The helical face of this Hpt domain-containing protein from Alphaproteobacteria posed a mixed chemical problem. Leucine, valine, isoleucine and alanine lay among arginines, glutamates and small polar groups, so a binder had to cover nonpolar surface while accommodating the charges around it. An 89-residue minibinder was varied against this site in steps, each made on the best design so far, the incumbent, and compared with it. All structures and verdicts here came from computed predictions, and no affinity was measured.

Target sequence: MANYAKLDHDEPIRLDPDSLEALYLELGPAGAENVVCRAMEELALRLSDLPKLHRAGRWDKLSRIARSMIAIARQVGLTGFARVAGDVAKCAVTGDPIALSATLSRLERIGERSLTAVWDLQDPPI

Starting binder: GEEEIAKEIIELFRQVEEKALKSKEAVRKALEEAEEKIKGLEGDAKGVFSFAVPGLADIPDSDDDDFIRYLVSLALDLAKGKLKEIENQ

Predicted starting complex, target first:
């Protein structure tokens, strides 16, 4: 069972294998890979936008975008990513600027690792 | 058969696209109709359309327009791809 990751030396990427397996079973390999690629592109775009919204003080929109990222991440079984996106959305609503900045940094780090890990699963070593 | 059902569901997805920013109730109604039509599908076609509808179910509760557009675009892409397979050229 996946748990909240700690930050002590390596925040693990949590993938829900049942969610990803269900994609491949229902859609076939080509369809599932298409869904994963589109979800990863959408997550990457939003990751690039969040720092701009943070700097601009648009915490209402930042929270909305982070909440939607939860759903997108769940589509591809990125449960760790989804959890940190939820933390970002919560911090933006509570208005704690230190907590928001910290959770945004966590999201960027887990986002890069999550997208890389999913990319590696689809693209076997040469 | 399945070709006509798939076309009807795609039309319902297009209605969701058109109405997503205007009426949450109209979106819910279109999705309910799509779920009913999916019961007429079998096999991998049913799987693809069944995957697409739950993603769209997030739309009525979302205030993120770009997310809504992402969900509809994904559902249409999957549905149209499956229709082409059903049409077999």

In the starting model, V48 and F51 on binder helix 3 lay against target L27 and its surroundings. A binder loop presented D63 to target R67 and D64 to target R46. Binder helix 4 supplied F67, Y70, S73, L74, D77 and L78, running from target S68 and I72 past R38 to V35.

The first step examined D64N, and predicted binding was greatly diminished. In the binder loop, D64 had formed a salt bridge with target R46 and a hydrogen bond with target S68. Asparagine kept neither and bonded to the backbone of target R64 instead. The two side chains are almost the same size, which suggested that the missing negative charge was responsible. The starting design remained the incumbent.

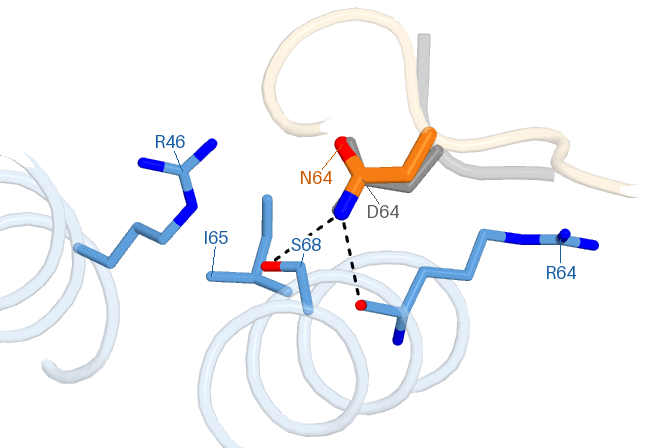
D64N is shown with the old side chain in gray, the new one in orange, and target R46, R64, I65 and S68 in blue. Throughout, dashed lines are the polar contacts of just the one model drawn; the text follows the consensus of the predictions, so the two can differ.

With S73N made, binding was expected to be better, and this variant became the incumbent. The serine on binder helix 4 had been hydrogen-bonded to target R38, whereas the asparagine only grazed that arginine. The contacts did not explain the gain.

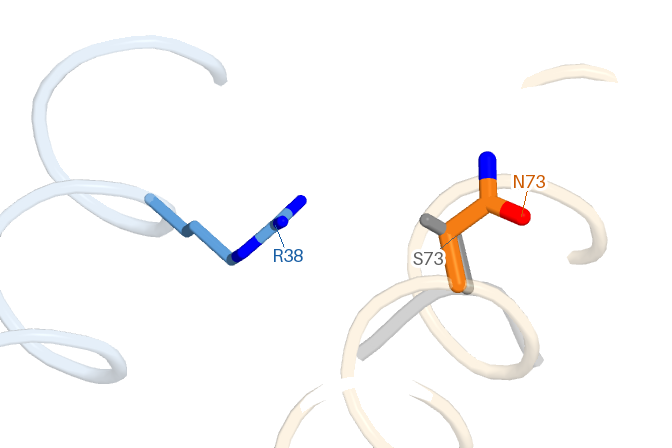
S73N is shown beside target R38.

Once S62N was introduced, the binder was predicted to hold the target far more loosely, and the edit was dropped. Binder S62 had only brushed target S68, and asparagine found no lasting contact. Further along the loop, binder D63 stopped resting against target R64, and binder D64 lost its hydrogen bond to target S68. Position 62 may therefore have mattered through the shape of the loop.

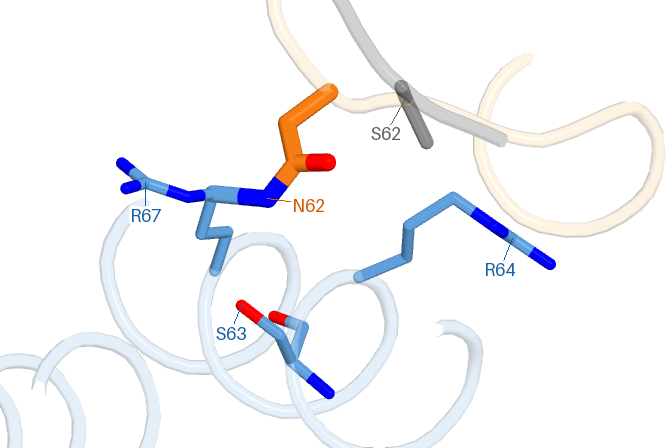
S62N is shown near target S63, R64 and R67, with the old binder laid onto the new pose.

D64T/L71I/D77P was strongly unfavorable for modelled binding and was not kept. In the incumbent, D64 had paired with target R46 and D77 with target R38, while L71 had skimmed target Q75. The variant could not be placed reliably on the target, so its contacts were unknown. Removing the carboxylates and putting a proline into helix 4 were both plausible causes, but no single edit could be blamed.

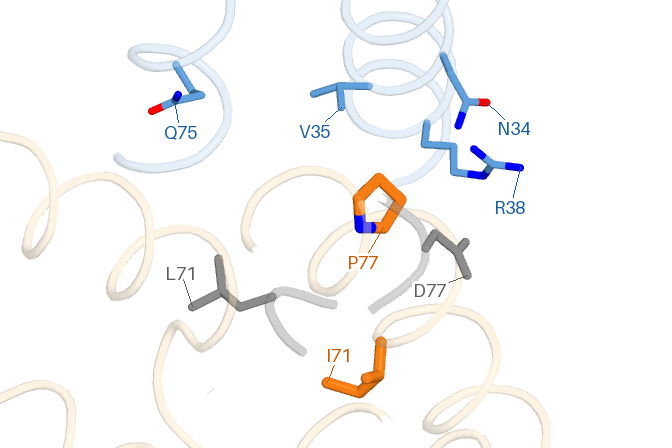
D77P and L71I are shown with target N34, V35, R38 and Q75.

The next step tested L74W, which sharply reduced computed binding. L74 on binder helix 4 had nestled against target V35 and R38, and with tryptophan there no trustworthy arrangement of the complex emerged. The rigid indole was probably too large for a space that leucine filled between the helices. Leucine stayed.

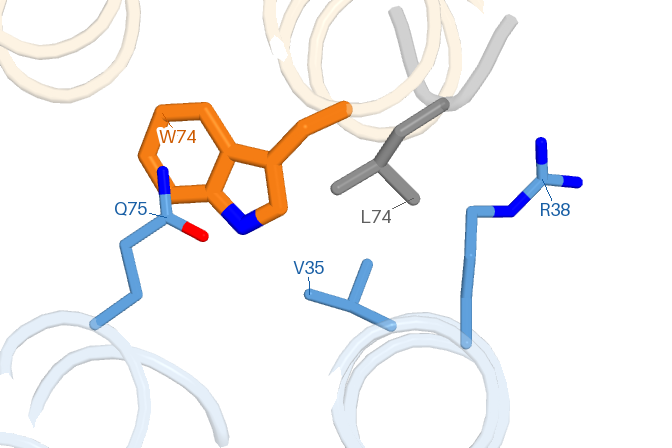
L74W is shown with target V35, R38 and Q75.

When P54R was made, the prediction was for better binding, and the variant took over as incumbent. The proline on binder helix 3 had made no persistent contact with the target. Arginine reached target E26 to form a salt bridge, and binder F51 also came to lie against that glutamate. A positive charge suited this acidic spot, although removing a proline from a helix may have helped as well.

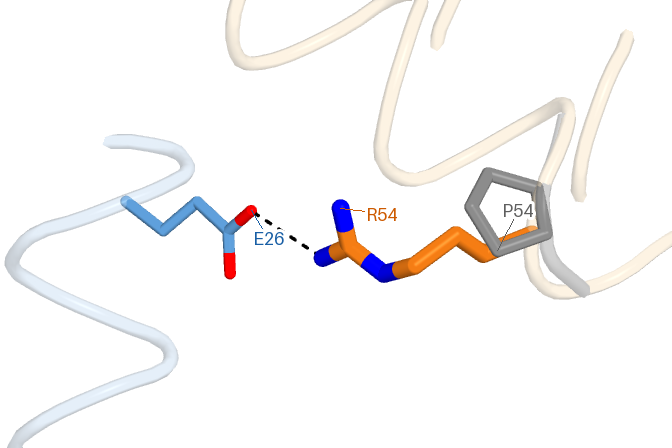
P54R is shown beside target E26.

Once F51Y/D58Q/N73S was in place, the binder was modelled as binding more tightly, and all three edits were carried forward. On helix 3, Y51 covered target L23, E26, L27 and V35 just as phenylalanine had, and Q58 was as marginal to target A71 as aspartate had been. On helix 4, the return to S73 undid the earlier edit and restored the hydrogen bond to target R38. These small contact changes did not reveal which edit produced the gain.

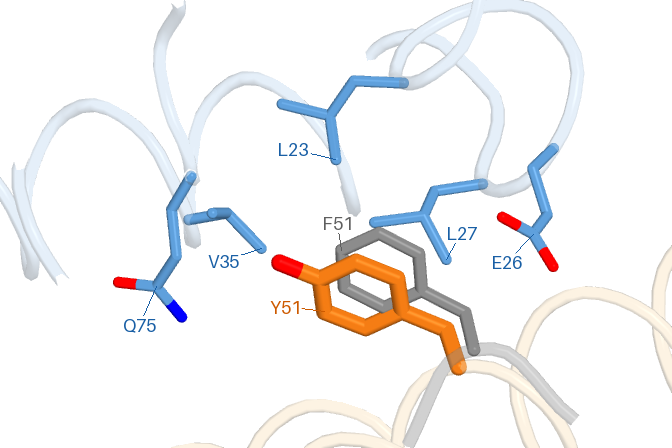
F51Y is shown with target L23, E26, L27, V35 and Q75.

L78Y was predicted to be highly unfavorable for binding, and the incumbent stood. L78 on binder helix 4 had sat against target G31, N34 and V35. Tyrosine exchanged the contact with target N34 for one with L27 and hydrogen-bonded to the target backbone at G31 and V35. Despite those additions, a large ring so close to the target helix may have crowded the interface.

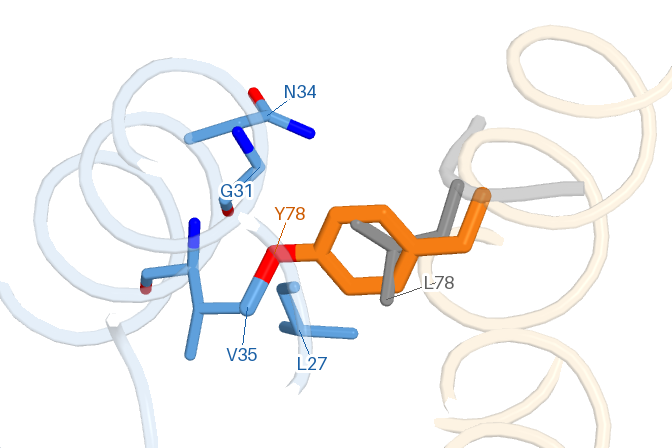
L78Y is shown with target L27, G31, N34 and V35.

D63E was examined next and left predicted binding essentially unaffected, so aspartate was retained. Binder D63 had formed salt bridges with target R64 and R67, along with packing and a backbone hydrogen bond to that same R64. The longer glutamate scarcely reached target R64, and binder D64 also lost its packing there. These interactions, perhaps because they were exposed to solvent, appeared to contribute little.

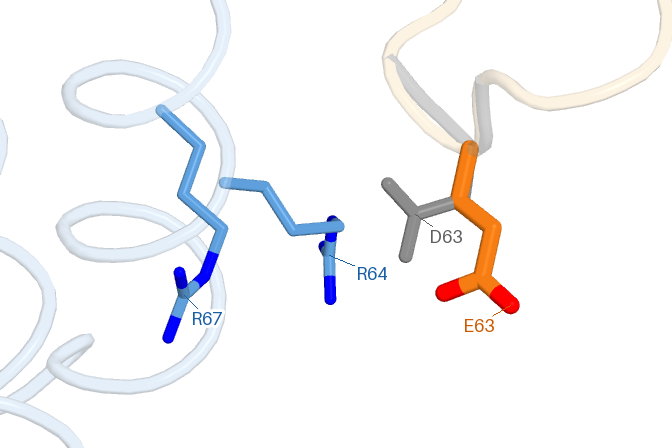
D63E is shown with target R64 and R67.

With F67Y, binding was expected to be comparable, and the incumbent was unchanged. F67 on binder helix 4 had covered target S68, A71 and I72, and tyrosine kept all but the alanine. Elsewhere, binder Y51 gained a hydrogen bond to target Q75, while target R64 lost its salt bridge to binder D63 and its packing with binder D64. The site seemed to accept either ring, with no net benefit from the hydroxyl.

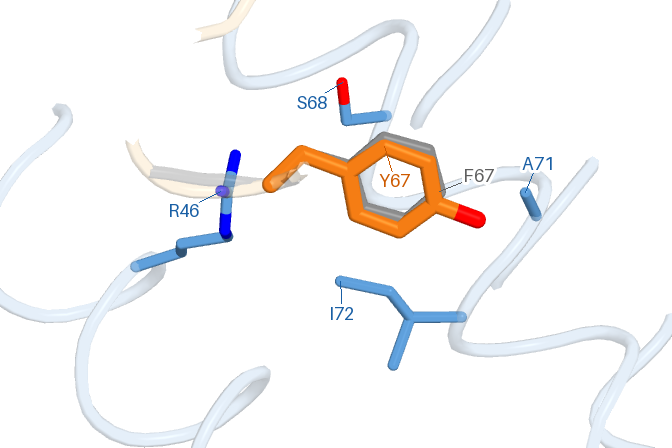
F67Y is shown with target R46, S68, A71 and I72.

Once Y51F was made, the binder was predicted to bind much as before, and tyrosine stayed. Phenylalanine still lay on target L23, L27 and V35 but no longer on E26, and binder Y70 ceased to pack against target Q75. The ring on the aliphatic patch was apparently what counted at position 51. This reversal also suggested that F51Y alone did not account for the earlier three-edit gain.

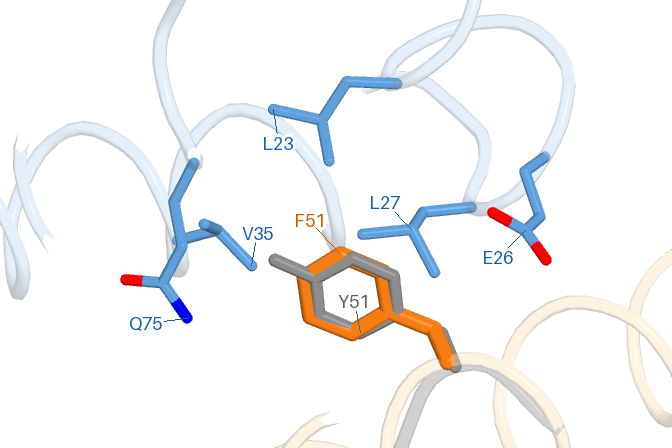
Y51F is shown with target L23, E26, L27, V35 and Q75.

Y70F was unfavorable for computed binding and was set aside. Y70 on binder helix 4 had spanned target R38, A39, E42, I72 and Q75 and hydrogen-bonded to that glutamine. Phenylalanine held only target R38, A39 and E42, and a new hydrogen bond from binder Y51 to target Q75 did not make up the difference. The hydroxyl probably anchored the ring across the two target helices.

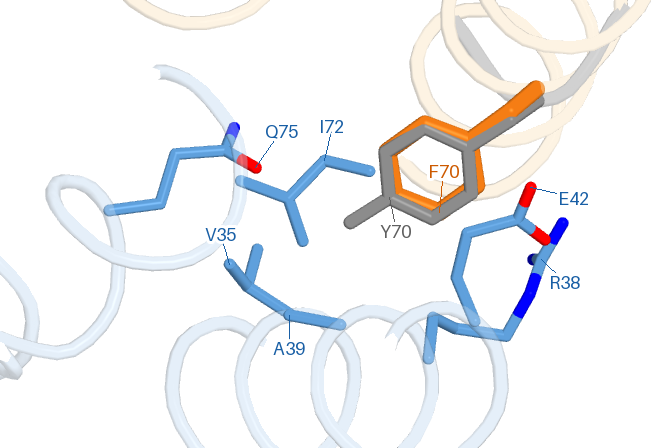
Y70F is shown with target V35, R38, A39, E42, I72 and Q75.

Another step looked at S73D, which had little effect on modelled binding and was not carried forward. Binder S73 had hydrogen-bonded to target R38, but aspartate made only glancing contact despite its complementary charge. With binder D77 already paired to that arginine in the incumbent, another carboxylate may have had little to add.

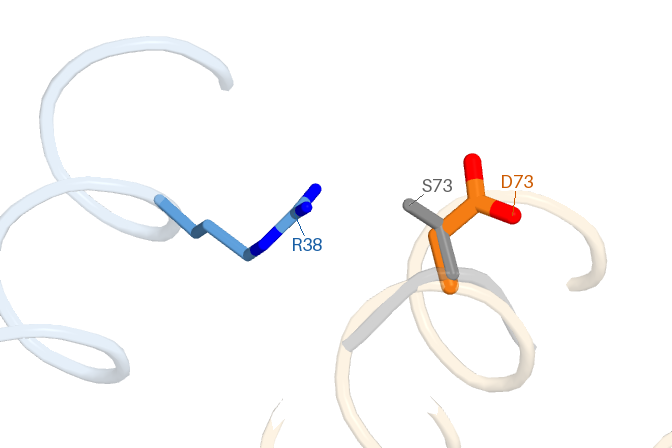
S73D is shown beside target R38.

When R54K was made, binding was predicted to be similar, so arginine remained. The salt bridge from binder R54 to target E26 gave way to a faint contact from lysine. A well-formed bridge thus seemed dispensable, and the benefit of P54R may have come from what both replacements shared: a positive charge near the glutamate, or a backbone better suited to a helix than proline's.

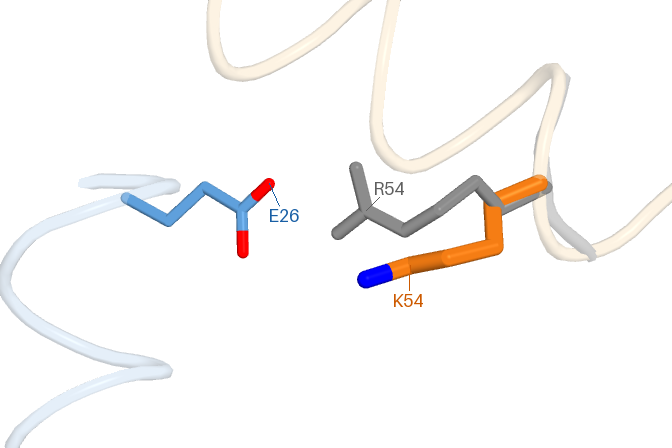
R54K is shown beside target E26.

Once S62G was introduced, the modelled binder held the target much more loosely, and serine was kept. Neither residue had a stable target contact, yet binder D63 lost its backbone hydrogen bond and packing with target R64 and its salt bridge with target R67. D63E had shed those contacts harmlessly, so they were an incomplete explanation. Taken with S62N, the result suggested that serine supported the conformation of the loop as a whole.

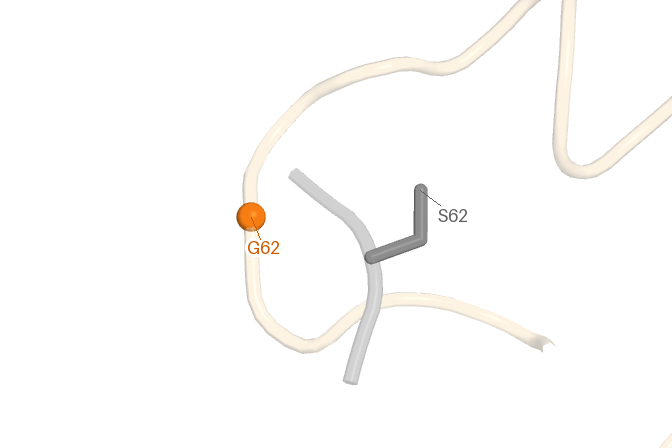
S62G is shown with the old binder laid onto the new pose and no target residue close enough to be drawn.

S50D/D64E/S73E was neutral for predicted binding and did not displace the incumbent. Binder position 50 on helix 3 stayed at the fringe of target E26, and E73 gave up the serine's hydrogen bond to target R38. In the loop, E64 preserved the salt bridge to target R46 and the hydrogen bond to target S68, while binder D63 lost its backbone hydrogen bond and salt bridge to target R64. The contrast with D64N pointed to charge mattering more than length at position 64, though D64E was not tested alone.

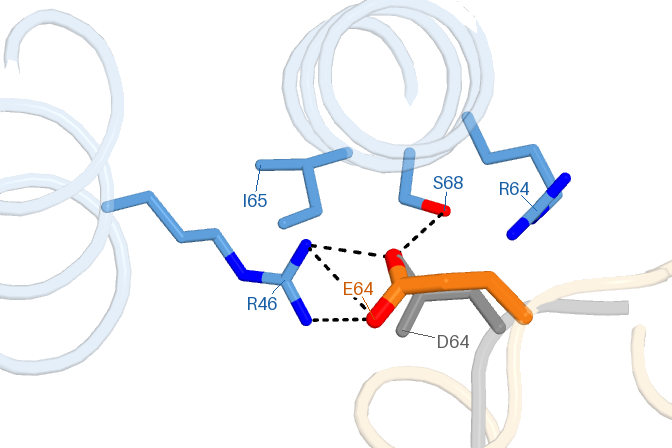
D64E is shown with target R46, R64, I65 and S68.

V48M/Y51K/L78F was then examined, and computed binding fell steeply, leaving the incumbent in place. Binder V48 had touched target L27, Y51 had covered the patch around it, and L78 had lain by target G31 and V35. No dependable binding geometry was found for the variant. A lysine on a largely nonpolar patch and another ring at position 78 were likely liabilities, but the edits could not be separated.

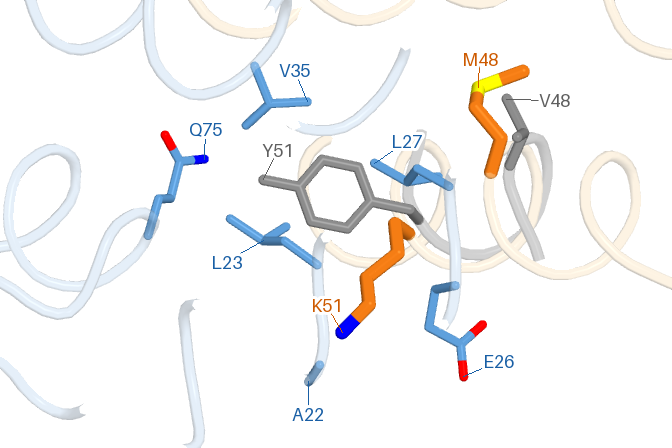
Y51K and V48M are shown with target A22, L23, E26, L27, V35 and Q75.

With L78A made, binding was expected to be about equal, and leucine was retained. Alanine gave up the packing against target G31, N34 and V35 and only just reached target L27. Set beside L78Y, this implied that binder position 78 tolerated a smaller side chain much more readily than a larger one.

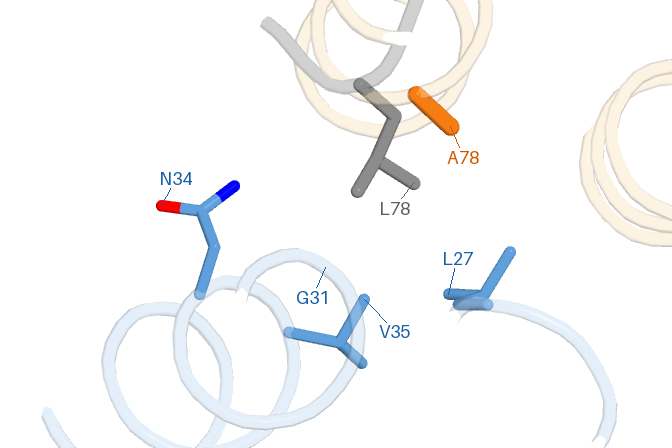
L78A is shown with target L27, G31, N34 and V35.

The best design overall was the incumbent from the seventh step, which differed from the start by F51Y/P54R/D58Q. It ranked far above the start in predicted binding, and its interface was modelled with confidence.

Final binder: GEEEIAKEIIELFRQVEEKALKSKEAVRKALEEAEEKIKGLEGDAKGVFSYAVRGLAQIPDSDDDDFIRYLVSLALDLAKGKLKEIENQ

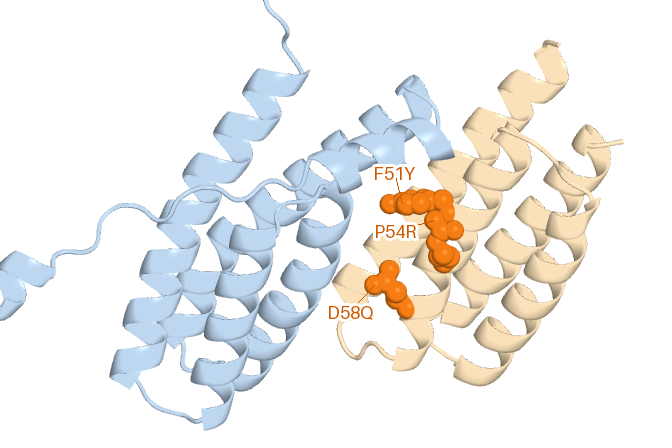
The whole final complex is shown with the target in pale blue, the binder in pale orange, and the side chains that differ from the start as orange spheres.

The predictions favored a binder with closely fitted nonpolar contacts flanked by complementary charges. On helix 4, that meant tyrosine at 70 with its hydroxyl at target Q75, leucine at 74 against target V35 and R38, and either phenylalanine or tyrosine at 67 over target S68 and I72. On helix 3, it meant either of those rings at 51 on target L23, L27 and V35, and arginine or lysine at 54 near target E26. The loop did best with serine at 62 and a carboxylate at 64 facing target R46 and S68. Binder V48 on target L27 and binder D77 on target R38 belonged to this interface too, though neither was varied alone.

Binder positions 63 and 73 tolerated the polar replacements tried, and 78 could shrink to alanine. The predictions argued against neutralizing position 64, replacing S62, removing the Y70 hydroxyl, or putting a bulky ring at 74 or 78. Less certainly, they also disfavored proline in the contacting helices and lysine on the target's aliphatic patch.